Recognition of a Deinococcus PAS domain by a nanobody

A surface that mixes exposed hydrocarbon with charged groups poses two problems at once. A binder must cover the nonpolar patches while replacing the water it strips from the polar ones. The site considered here, on a PAS domain-containing protein from Deinococcus, sets leucine, methionine and proline among acidic side chains, an arginine and a loop rich in glycine and aspartate.

Target sequence: MSDLETQLFVAMFKKSPIGMALVSPLGRFMTVNDALCALLGYPRERLLTLTFQDITHPDDLDADLTLLRQLMDGDITQYEMRKRYRHANGELLWAQLNVSMILGDDGGPAFFVSQIQGLPVPAPTQPAPVSG

Starting nanobody sequence: QVQLVESGGGSVQAGGSLRLSCAASGSTSSIRFVGWYRQAPGKQRELVAAIFRDGKTDYADFVKGRFTISRDNAKNTVYLQMNSLKPEDTAVYYCKATTRVGSSRTRVRAYWGQGTQVTVSS

Residues are numbered sequentially along each chain, without an antibody numbering scheme. All structures and outcomes here are computed predictions, untested by experiment. Each step makes one mutation in the parent, the best design up to that point, and is compared with it.

Step 1. With arginine in place of Lys96, in the binder's CDR3, predicted affinity decreases. The lysine forms a salt bridge with Asp73 on a target helix, whereas the variant has no reliably modelled binding arrangement. The charge is conserved, so the longer reach and broader head of arginine may be the difficulty. Lysine stays.

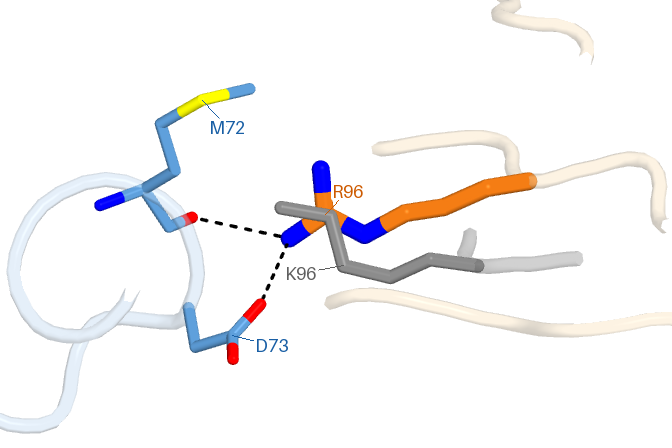
Arginine in place of Lys96 near target Met72 and Asp73, with the old side chain gray, the new one orange and target residues blue, as in all the close-ups. Here and below, any dashes link polar atoms that lie close in one sampled model; only those that persist from model to model count as bonds in the text.

Step 2. Tyrosine in place of Arg107, also in CDR3, is expected to give a weaker binder. The arginine only grazes target Thr77 and Leu103, and the tyrosine variant cannot be placed on the target with confidence. Such faint contacts do not explain the loss, though exchanging a flexible cation for a rigid ring could disturb the loop. The parent is kept.

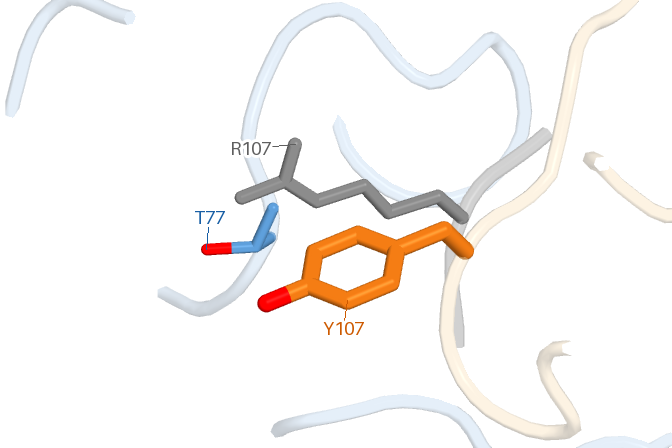
Tyrosine in place of Arg107, with target Thr77.

Step 3. Serine in place of Arg105 in CDR3 lowers predicted affinity. In the parent, this residue makes a backbone-to-backbone hydrogen bond with target Leu103, while the variant's mode of binding is uncertain. Serine has the same backbone groups, which suggests that the side chain matters too, perhaps through its positive charge near the target's acidic loop. Arginine is retained.

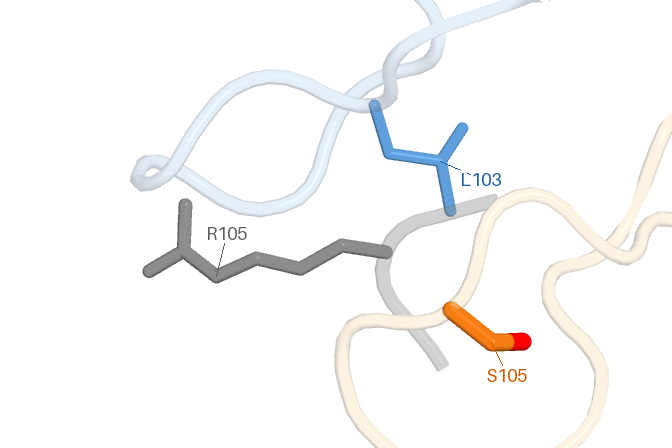
Serine in place of Arg105, with target Leu103.

Step 4. When tyrosine stands in place of Asp58 in CDR2, predicted affinity decreases sharply. The aspartate rests against target Leu26 and forms a salt bridge with target Arg28, and no dependable complex emerges for the variant. Tyrosine could in principle cover a leucine, but it cannot supply the countercharge and needs much more room. Either drawback may contribute, and the mutation is dropped.

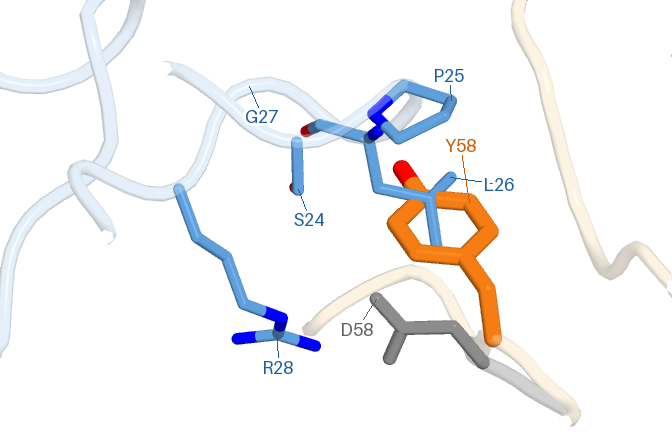
Tyrosine in place of Asp58, with the variant superimposed on the parent's pose beside target Ser24 through Arg28.

Step 5. Histidine in place of Arg109 in CDR3 raises predicted affinity. Both residues merely brush target Asp73, and elsewhere the binder's Arg32 stops packing against target Asp106. The smaller, mostly neutral histidine adds no evident interaction, so the contacts leave the gain unexplained. This variant becomes the parent.

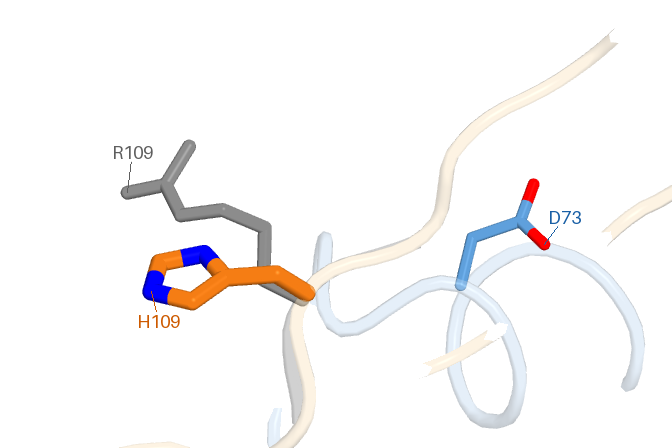
Histidine in place of Arg109, with target Asp73.

Step 6. With asparagine in place of Asp54 in CDR2, the nanobody is expected to be a stronger binder. The aspartate makes only marginal contact with target Asp106. The asparagine lies against target Gly107 and forms a hydrogen bond with it, backbone to backbone, although the binder's Arg107 loses contact with target Thr77. An amide keeps nearly the shape of the carboxylate without its charge, which plausibly lets CDR2 settle closer to the acidic loop. Asn54 is carried forward along with His109.

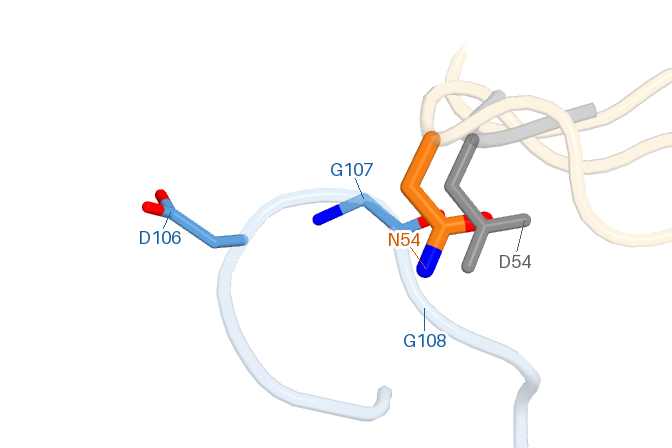
Asparagine in place of Asp54, with target Asp106, Gly107 and Gly108.

Step 7. Arginine in place of Lys96, now in the parent bearing Asn54 and His109, gives a lower predicted affinity. The arginine preserves the salt bridge with target Asp73, packs against target Met72 and donates a hydrogen bond to its backbone. Meanwhile the binder's framework residue Trp112 loses its packing on Asp73. The larger cation may make its new contacts at a neighbor's expense, so added interactions at one residue need not improve the whole interface. Lysine remains, having been preferred in both backgrounds.

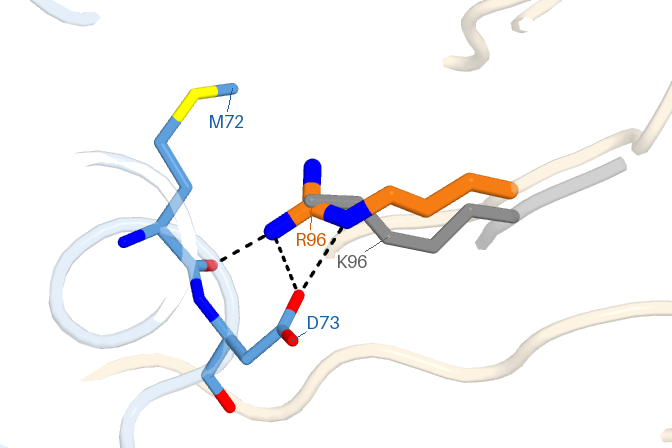
Arginine in place of Lys96, with target Met72 and Asp73.

Step 8. Predicted affinity decreases with serine in place of the binder's Asn54. Serine keeps the backbone hydrogen bond with target Gly107 and adds another to that glycine's backbone, but it lacks the asparagine's packing. Binder Phe33 also parts from target Ala110, and binder Phe52 from target Gly108. Taken with step 6, this suggests that the position suits a neutral side chain large enough to lie against the loop. Asparagine is kept.

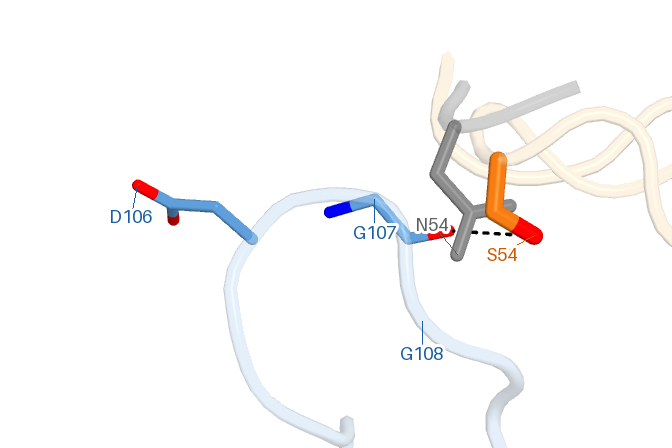
Serine in place of Asn54, with target Asp106, Gly107 and Gly108.

Step 9. Glycine in place of Phe52 in CDR2 yields what is expected to be a weaker binder. The phenyl ring spans two target loops, covering Pro25 in one and Gly108 and Pro109 in the other. Glycine leaves only a glancing contact with target Gly107. Proline rings make good partners for an aromatic face, and the loss of this nonpolar packing is the likely cost. The parent stands.

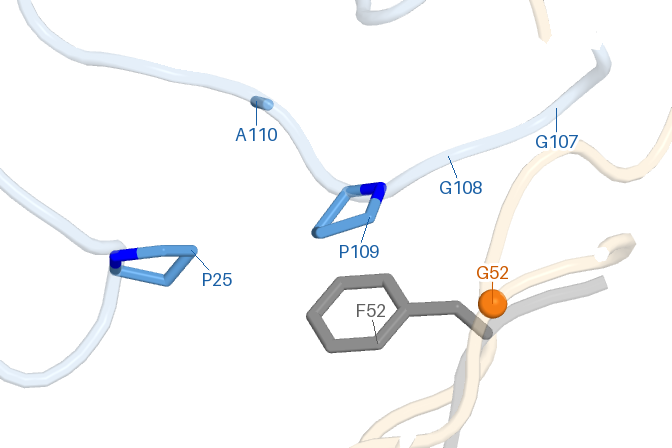
Glycine in place of Phe52, with target Pro25 and Gly107 through Ala110.

Step 10. With isoleucine in place of Phe33 in CDR1, predicted affinity is essentially unchanged. The phenylalanine packs against target Ala110, while isoleucine only skims that residue and target Leu103. An aromatic ring therefore seems dispensable here, at least when another hydrophobic group replaces it. In the absence of a gain, phenylalanine stays.

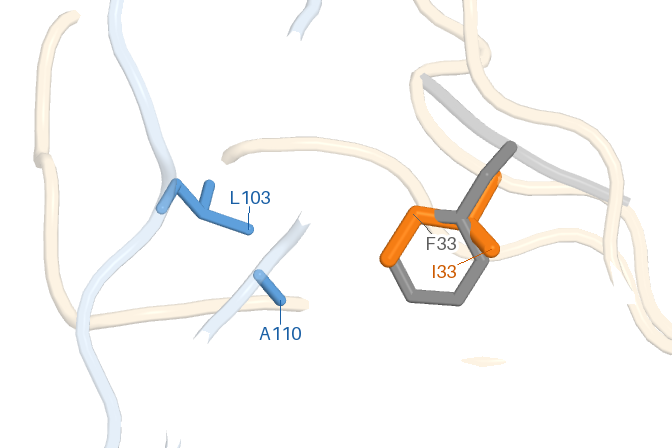
Isoleucine in place of Phe33, with target Leu103 and Ala110.

Step 11. Predicted affinity is far lower with glycine in place of Val108 in CDR3. The valine sits against target Met101 and Leu103, a hydrophobic patch at the end of a strand, and without it the complex is no longer modelled with confidence. Glycine removes the branched hydrocarbon and also loosens the backbone, so the variant probably loses both an anchor and some loop rigidity. Valine is retained.

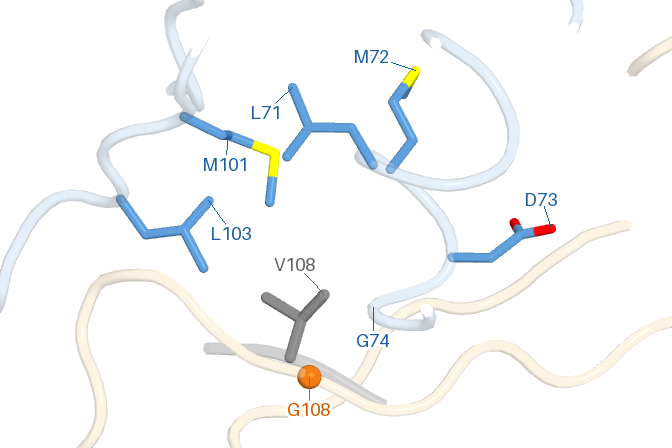
Glycine in place of Val108, with target Leu71 through Gly74, Met101 and Leu103.

Step 12. Aspartate in place of Tyr59 in CDR2 leaves predicted affinity about the same. Both residues form a hydrogen bond to target Arg28 through their own backbone, and the new carboxylate makes no salt bridge. A contact carried by the main chain can evidently survive a very different side chain. The parent keeps its tyrosine.

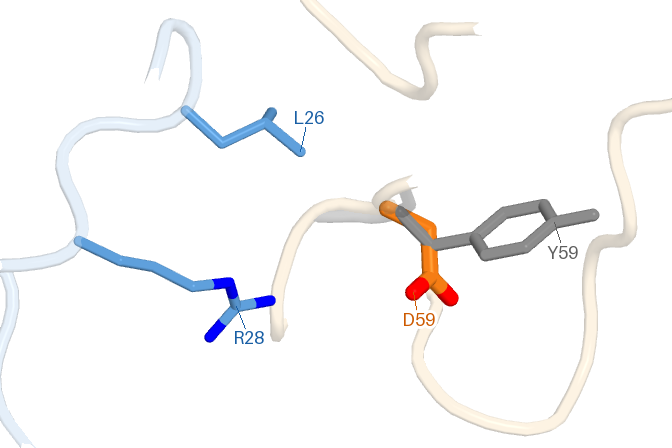
Aspartate in place of Tyr59, with target Leu26 and Arg28.

Step 13. With glutamate in place of Arg32 in CDR1, predicted affinity increases. In the parent, the arginine donates a hydrogen bond to the backbone of target Gly104. Glutamate gives this up and packs against target Leu103. A gain from negative charge so near an acidic loop is not what simple electrostatics suggests. The shorter side chain may fit better against the leucine, or it may ease repulsion among the binder's own arginines. Glu32 joins Asn54 and His109 in the new parent.

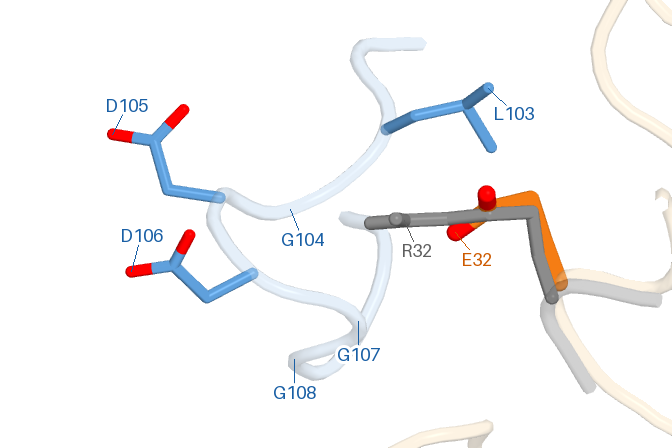
Glutamate in place of Arg32, with target Leu103 through Gly108.

Step 14. Arginine in place of the binder's His109, restoring the starting residue, makes no appreciable difference to predicted affinity. As before, either side chain scarcely reaches target Asp73. The advantage of histidine in step 5 thus does not reappear alongside Glu32 and Asn54, and it may depend on its surroundings. His109 stays in the parent.

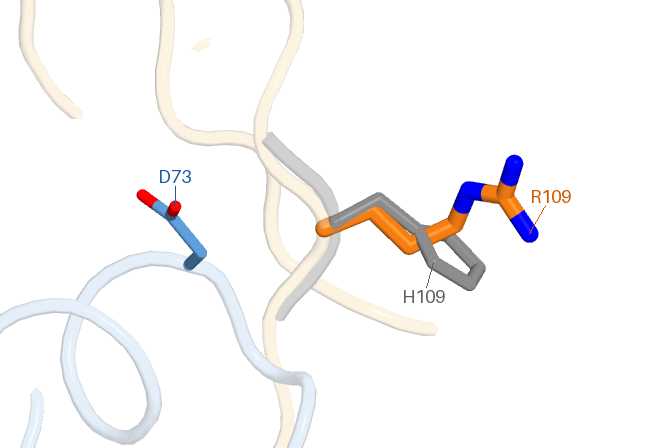
Arginine in place of His109, with target Asp73.

Step 15. Glutamate in place of Arg53 in CDR2 is expected to make a much weaker binder. Both residues pack against target Gly107 and share a backbone hydrogen bond with it, so direct contacts do not account for the difference. A reasonable inference is that the nearby target Asp106 attracts arginine and repels glutamate, even without a salt bridge. The same charge reversal that helps at position 32 is rejected here.

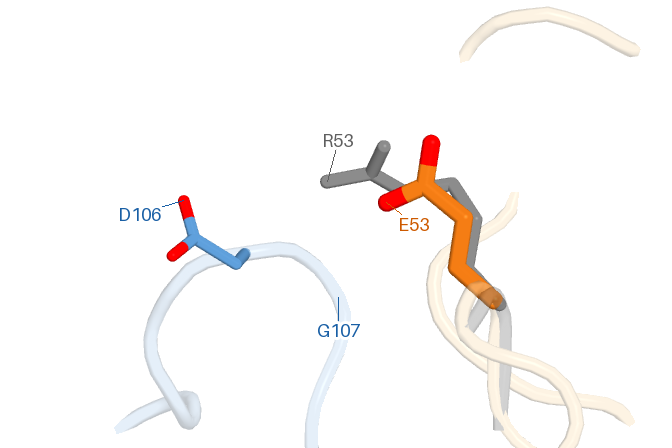
Glutamate in place of Arg53, with target Asp106 and Gly107.

Step 16. Predicted affinity holds roughly steady with valine in place of Thr98 in CDR3. The two side chains are alike in shape, and each lies at the fringe of target Met72, so trading a hydroxyl for a methyl brings little new packing. Elsewhere, a close approach of like charges between binder Lys64 and target Arg28 disappears, with no net benefit. Threonine is kept.

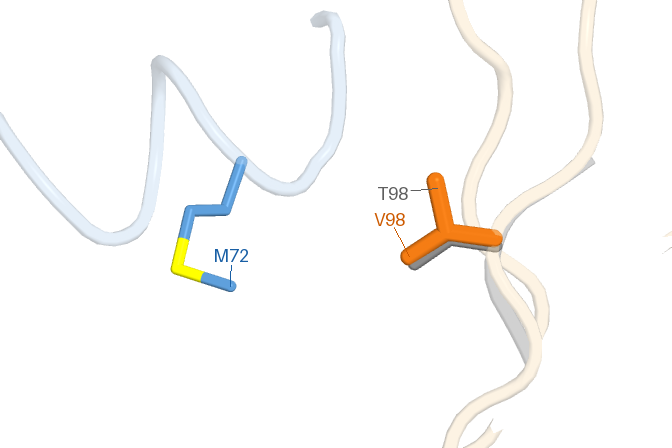
Valine in place of Thr98, with target Met72.

Step 17. With leucine in place of the binder's Arg53, predicted affinity is lower. The packing and backbone hydrogen bond with target Gly107 persist. Binder Phe33 loses contact with target Met72, and binder Lys64 moves away from target Arg28. A neutral residue here costs less than the acidic one of step 15, an order consistent with a preference for positive charge beside the aspartate-bearing loop. Arginine remains.

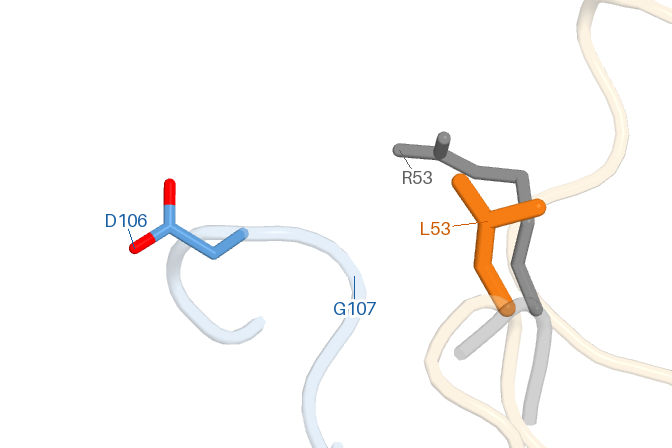
Leucine in place of Arg53, with target Asp106 and Gly107.

The best design is the one made in step 13, with glutamate in place of Arg32, asparagine in place of Asp54 and histidine in place of Arg109. Its predicted affinity is much higher than that of the starting nanobody, and its interface is modelled with confidence.

Final nanobody sequence: QVQLVESGGGSVQAGGSLRLSCAASGSTSSIEFVGWYRQAPGKQRELVAAIFRNGKTDYADFVKGRFTISRDNAKNTVYLQMNSLKPEDTAVYYCKATTRVGSSRTRVHAYWGQGTQVTVSS

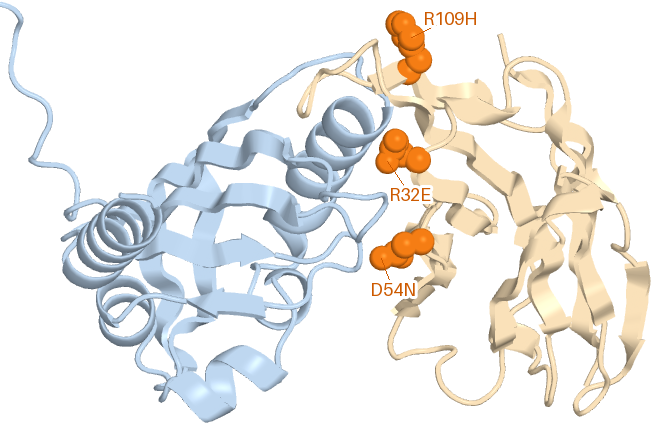
The whole final complex, with the target pale blue, the binder pale orange and the side chains that differ from the start shown as orange spheres.

For this target, the predictions favor a binder that covers two nonpolar patches and matches the charges around them. Binder Val108 supplies branched hydrocarbon for target Met101 and Leu103, and binder Phe52 lays an aromatic ring across target Pro25 and Pro109. The favored charge pairs are binder Asp58 with target Arg28 and binder Lys96 with target Asp73. Framework residues Gln44, Leu47, Asp61 and Trp112 extend the modelled interface, but their importance is untested.

Along the target's acidic loop, the preferences are local. They favor arginine at binder position 53, a neutral amide at 54 and glutamate against target Leu103 at 32. Arginine is also preferred at binder position 105, where it forms a salt bridge with target Asp105 in the final complex, and at 107, for less clear reasons. Positions 33, 59, 98 and, in the final background, 109 tolerate the alternatives tried. The predictions argue most strongly against glycine at 108, tyrosine at 58 and negative charge at 53. They also disfavor glycine at 52, and caution against choosing arginine at 96 or serine at 54 for the sake of an extra hydrogen bond.